The starting design is a 70-residue minibinder with three helices, all of which touch a mostly helical surface on the target, a bacterial HTH arsR-type domain-containing protein.

Starting binder: GLSPEEKADRLLREMRETFLERFGRTPELKEAFRARAPEIRRALVKRVRTVSPDDLREVFEWVLDAYEAQ

Target: MPRPAAAEDVFRAVADPTRRAALETLGRREVPVTELAEELGVGLPMLSRHLAVLRAAGLVAERRDGRRRWYRIQPEPLRELYDWAAIFSDFWPEKIDNLRSYLDRARTRTDGK

Folding the sequences together gives this model.
């Protein structure tokens, strides 16, 4: 069983394709958990486990509105991933721009609005 | 078992081979990877304490996939 000290590591959190798809959806808008489950095609218990991992890494926040649970992206921890990916930008600066743009859009969409 | 340094060294070798297989074994790419290898290694040594090498490989391949998708 993994035992990070106080929080999940961002790299571990994004290593799963379902969690990456969840972050992509949440980068566009805040979403109720039931709608996120429908969009991803996964059951609520499975999604809740994934969201717990993402929340522990600081990548999402939950807000409750009565019965509904809403999730939004928190992009600040993605800076570690962005910094790590930037190591490779010296190989092909113009070719790595797609990843940088994706990460920047996720950050600015949730921060700038 | 393996130390963080040994895990990082093994993973770095695997990452280098994956990178060269996908993009070419040209002298330019070999030198570019070699020049950055110490920085990559330091980052890996830090990360393998809390993240499995398999997970780190998945993230690296995701970075390469994003690069190739353009």

Helix 3 makes the broadest contact, laying V59, F60, W62 and V63 across a hydrophobic surface that includes the target's F11, V14, A15, L81 and W84. Helices 1 and 2 gather around target I87, F91 and W92, while the binder's R47 forms salt bridges with target D9 and E80. Every structure and change in binding described here is a computational prediction, with no measurement behind it.

The first mutant, T50Y, scores about level with the starting design. At the end of helix 2, the threonine hydrogen-bonds to target D9, whereas the tyrosine only grazes target D9 and R12. That bond seems dispensable, although a new one from binder W62 to target E24 may compensate.

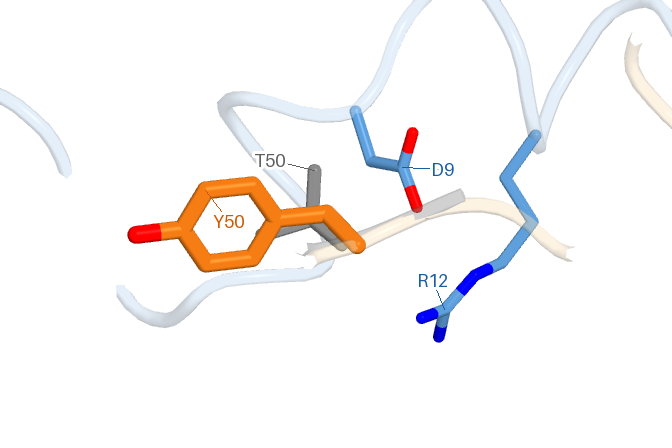
T50Y near target D9 and R12, with the old side chain gray, the new one orange and the target's residues blue. Each close-up shows one of several predicted models, with close polar atoms joined by dashes; only those that persist from model to model count as bonds in the text.

Q70M, at the binder's C-terminus, is predicted to be harmless. The glutamine rests against target N98 and the methionine finds no lasting partner, which suggests that this terminal contact contributes little.

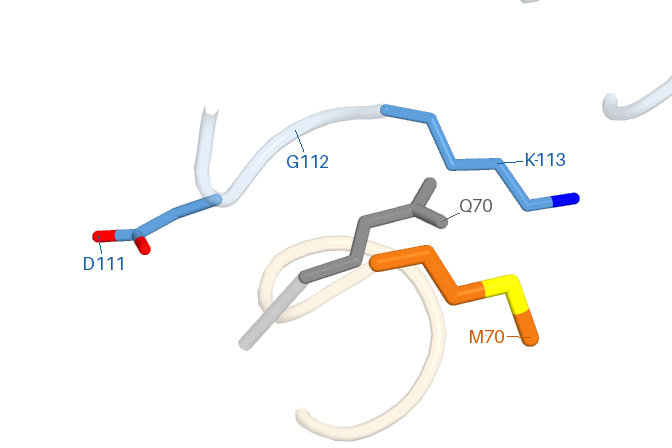
Q70M near target D111, G112 and K113, with the old binder superimposed on the new pose.

With F33N and L44E together in helix 2, the modelled interface deteriorates sharply. F33 lies against target F91 and L44 just reaches target W84, but the mutant cannot be placed reliably. Putting an amide and a charge at hydrophobic positions could spoil the interface or the binder's own packing, and neither mutation can be blamed alone.

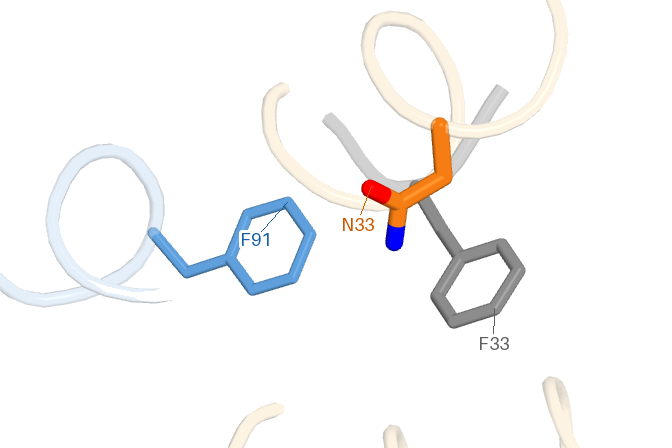
F33N beside target F91, with the mutant superimposed on the earlier pose.

Pairing F33W with R36W leaves the design about as likely to bind, by the model. Position 33 gives up target F91 and only brushes target W92. One turn along, position 36 loses its salt bridge to target D90, but its new indole sits against target F91 and W92 and hydrogen-bonds to the backbone of the former. Gains and losses plausibly cancel.

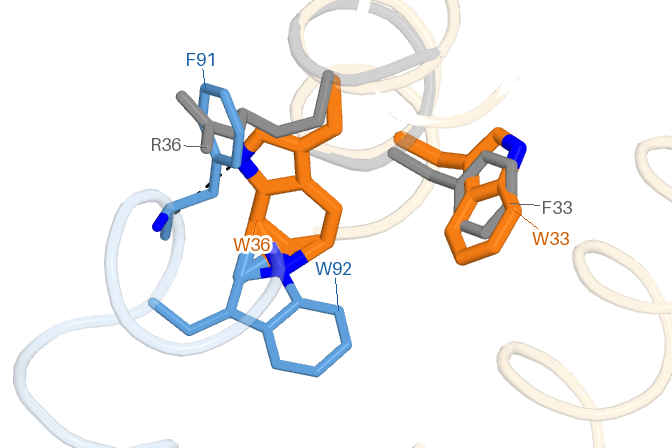
R36W and F33W with target F91 and W92, the old binder overlaid on the new pose.

E58M plus V63I, both in helix 3, scores much the same as the incumbent, which is still the starting design. The methionine stays on target A15 but cannot keep the salt bridge to target R20. The isoleucine retains target A85 and exchanges target L99 for W84 and W92, so its surroundings remain hydrophobic.

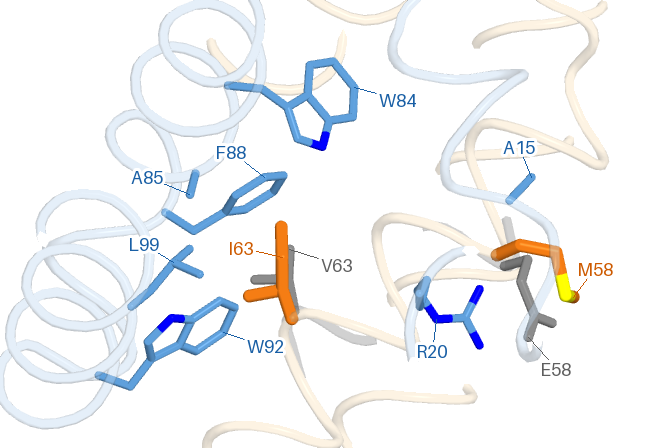
V63I and E58M among target A15, R20, W84, A85, W92 and L99.

Q70H makes no appreciable difference to the modelled interface. Histidine only skims target N98, where glutamine sits more closely, another sign that little depends on this side chain.

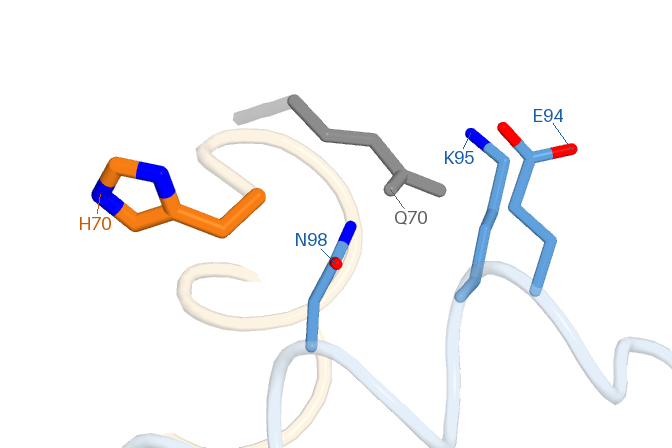
Q70H with target E94, K95 and N98.

The combination of V51D and W62Q is predicted to be harmful. In the incumbent, V51 in the loop before helix 3 nestles against target D9, F11 and R12, and W62 spans target V14, R20, L81 and Y102. The mutant has no trustworthy pose to inspect. Losing the broad indole could be costly, as could bringing a carboxylate near target D9.

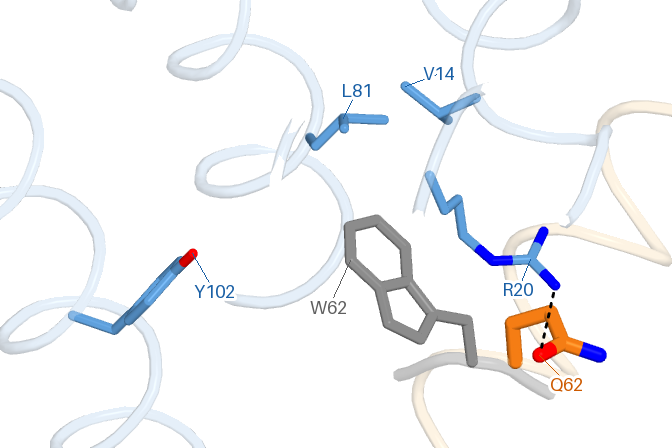
W62Q with target V14, R20, L81 and Y102.

F23I in helix 1 and I40V in helix 2 together score on a par with the incumbent. Position 23 still reaches target W92, and position 40 keeps target F88 while letting go of target I87. Smaller side chains appear acceptable here, perhaps because both remain hydrophobic.

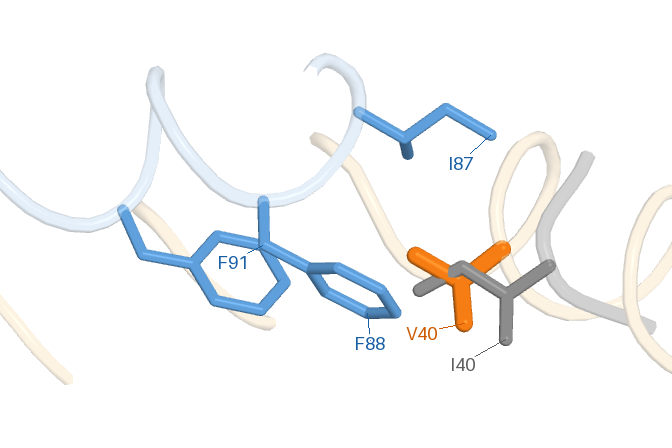
I40V with target I87, F88 and F91.

Reversing a charge in helix 2 with E39K is predicted to be harmless. Both side chains lean on target I87, probably through their methylene groups, which would make the charge at the tip unimportant. The salt bridge from binder R36 to target D90 disappears at no evident cost.

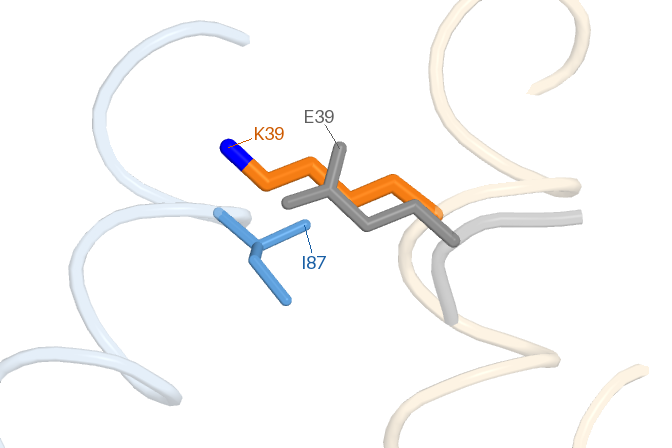
E39K beside target I87.

V59E makes the design far less likely to bind, by the model. This helix 3 valine is tucked among target F11, A15 and W84, and with glutamate no convincing arrangement of the complex emerges. The likely reason is that a carboxylate would have to shed its water in a nonpolar pocket with nothing to balance its charge.

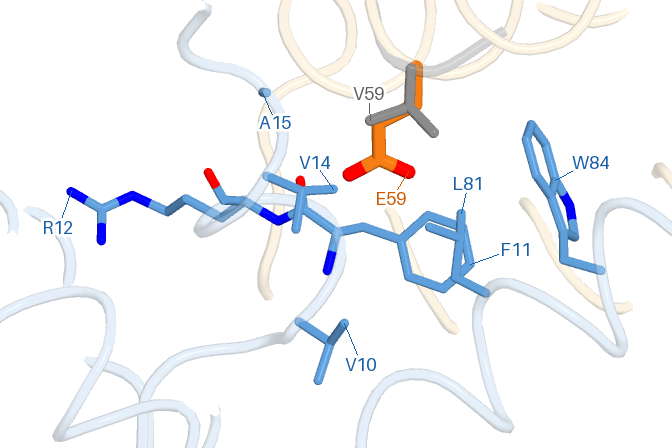
V59E among target F11, V14, A15, L81 and W84, with the mutant overlaid on the earlier pose.

With A32F in helix 2 and A66F in helix 3, the modelled interface improves. A32 touches only target F91, while F32 reaches target I87 and F88 too. Position 66 moves from target L99 to L23, E24 and L78. The whole binder shifts, bringing its F19 and F33 onto target F88 and moving its V59 from target F11 to V14. The rings probably cover surface that methyl groups cannot reach, though their shares cannot be separated. Both mutations are carried forward in the new incumbent.

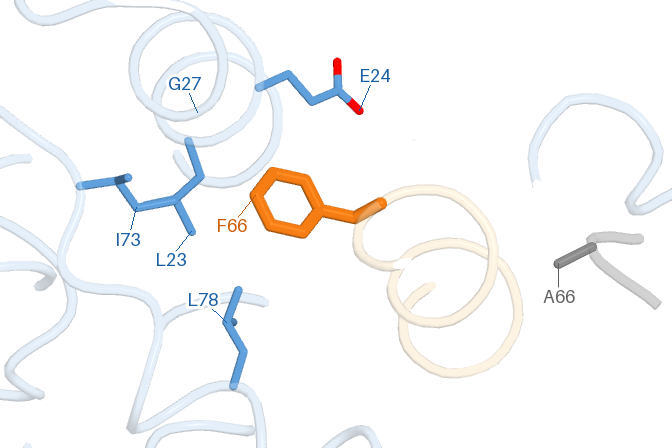
A66F with target L23, E24, G27, I73 and L78, the old binder superimposed on the new pose.

D55E, near the start of helix 3, scores far above that incumbent. Aspartate and glutamate both lie against target A15. Elsewhere, binder A43 gains target W84 and binder F33 leaves target F88. Glutamate is generally the better helix former, which may help, but the contacts do not explain so large a gain. This mutant becomes the incumbent.

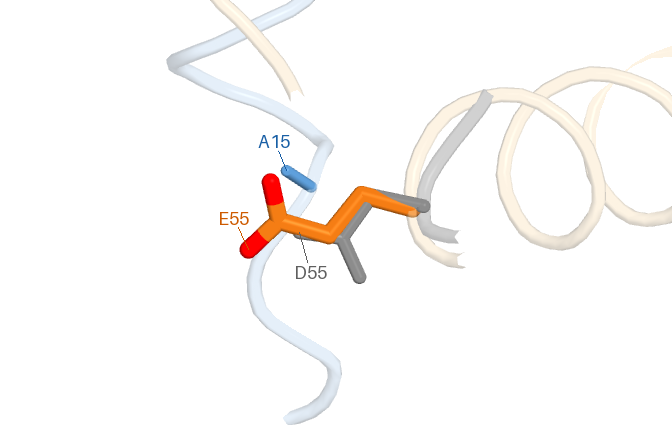
D55E beside target A15, with the old binder overlaid on the new pose.

L29A and T50S, at opposite ends of helix 2, are together predicted to be very harmful. The local changes look mild: alanine still touches target F91, and serine keeps the hydrogen bond to target D9 while adding a backbone hydrogen bond with target R12. However, despite some gains elsewhere, binder A43 and L44 both leave target W84, and binder M15 leaves target F88. Helix 2 may be less well seated.

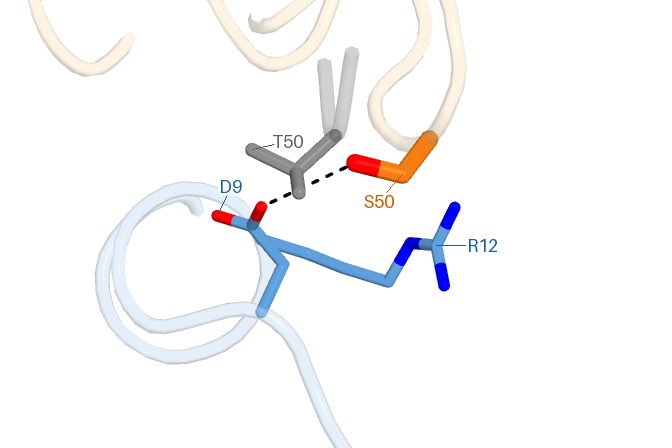
T50S with target D9 and R12.

The modelled interface deteriorates with F60L. In the incumbent, this helix 3 ring lies among target W84, A85, F88 and W92. Leucine misses target F88, while binder F23 loses target W92 and binder A43 and L44 lose target W84. Being hydrophobic is apparently not enough in this aromatic cluster, where the ring's size and shape seem to matter.

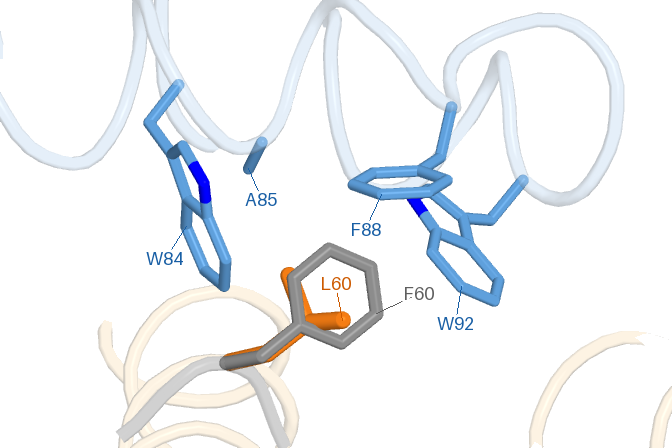
F60L among target W84, A85, F88 and W92.

Y67L, late in helix 3, scores far below the incumbent. The tyrosine now lies along target N98 and Y102, whereas leucine meets target L78, L99 and Y102. Those sound like suitable partners, but binder L44, V51 and V59 lose target W84, F11 and L81 respectively. Accommodating the shorter side chain may loosen packing farther away.

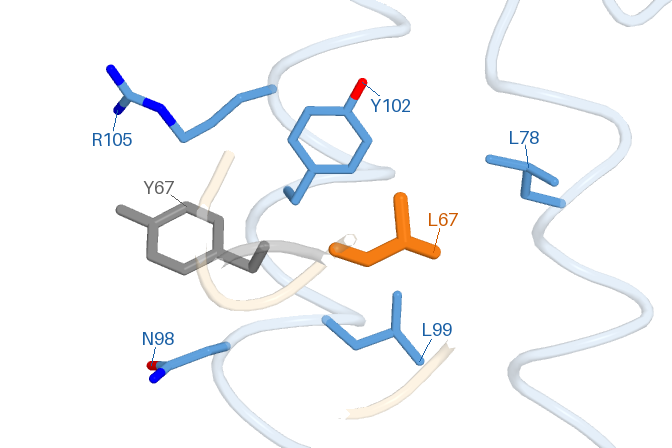
Y67L with target L78, N98, L99, Y102 and R105.

Combining F32Y with D65S makes binding less likely, by the model. F32 contacts target F88 and F91, while tyrosine contacts target D90 and F91, possibly because its hydroxyl prefers a polar neighbor. On helix 3, serine gives up the salt bridge to target K95, although binder E68 takes it over. Binder F19 also leaves target F88, and binder A43 and L44 leave target W84. Either mutation could be responsible.

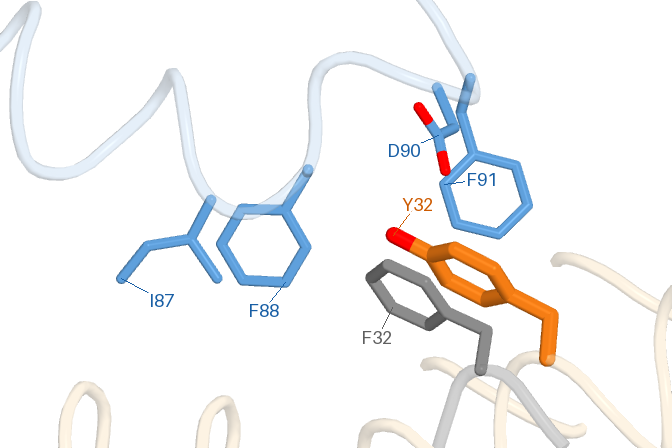
F32Y with target I87, F88, D90 and F91.

L29A on its own is predicted to be strongly harmful. Leucine rests on target F91, and this time alanine has no consistent target partner. Binder A43 and L44 again come off target W84, and binder V59 loses target L81. The leucine may help brace helix 2, and its loss is enough to account for the earlier result without blaming T50S.

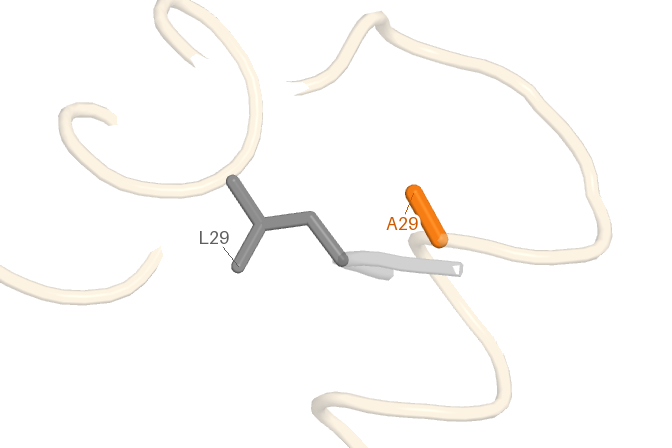
L29A, with the old binder superimposed on the new pose.

With M15F in helix 1, the modelled interface deteriorates greatly. Methionine contacts target F88, whereas phenylalanine meets target W84 and the binder shifts. Binder E55 gains a salt bridge to target R12, but binder F60 loses target A85 and W92, and binder V59 loses target L81. A rigid ring probably fits poorly where a flexible chain can adapt, displacing its neighbors.

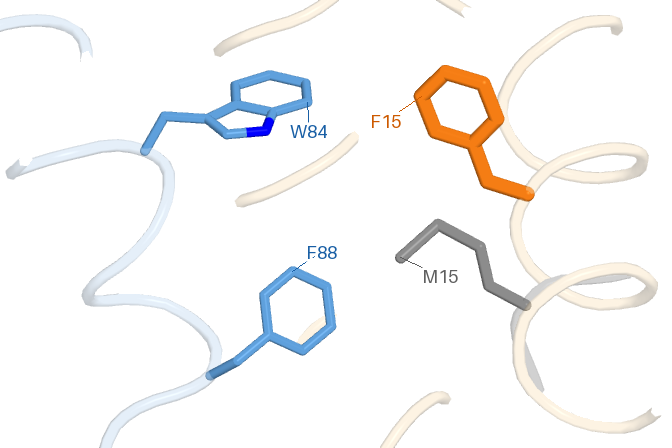
M15F with target W84 and F88.

The best design overall carries A32F, D55E and A66F. It scores far above the start, and its interface is predicted with confidence.

Final binder: GLSPEEKADRLLREMRETFLERFGRTPELKEFFRARAPEIRRALVKRVRTVSPDELREVFEWVLDFYEAQ

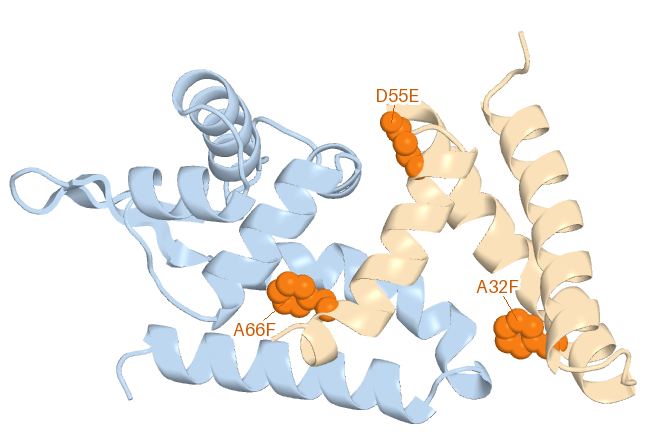
The final complex, with the target pale blue, the binder pale orange and the side chains from A32F, D55E and A66F as orange spheres.

What the predictions favor against this target is well-fitted hydrophobic coverage of two adjoining patches. The target's aromatic patch of W84, F88, F91 and W92 is best served by a phenylalanine at binder position 60, a leucine at 29 and a flexible methionine at 15, supported by F19 and F32. Contact from binder A43 and L44 to target W84 is worth watching, since it recedes in several lower-scoring mutants. The other patch, around target V14, A15, L23, L78 and L81, takes a compact nonpolar residue at binder position 59 and large rings at 62 and 66. The evidence for positions 32, 62 and 66 comes only from paired mutations.

Around these patches, the model prefers tyrosine to leucine at binder position 67 and glutamate to aspartate at 55. Positions 39, 50 and 70 tolerate the substitutions tried singly in the starting design. The predictions argue against placing a charge at 59, making the 33/44 or 51/62 pairs polar, shrinking 29, 60 or 67, or putting phenylalanine at 15.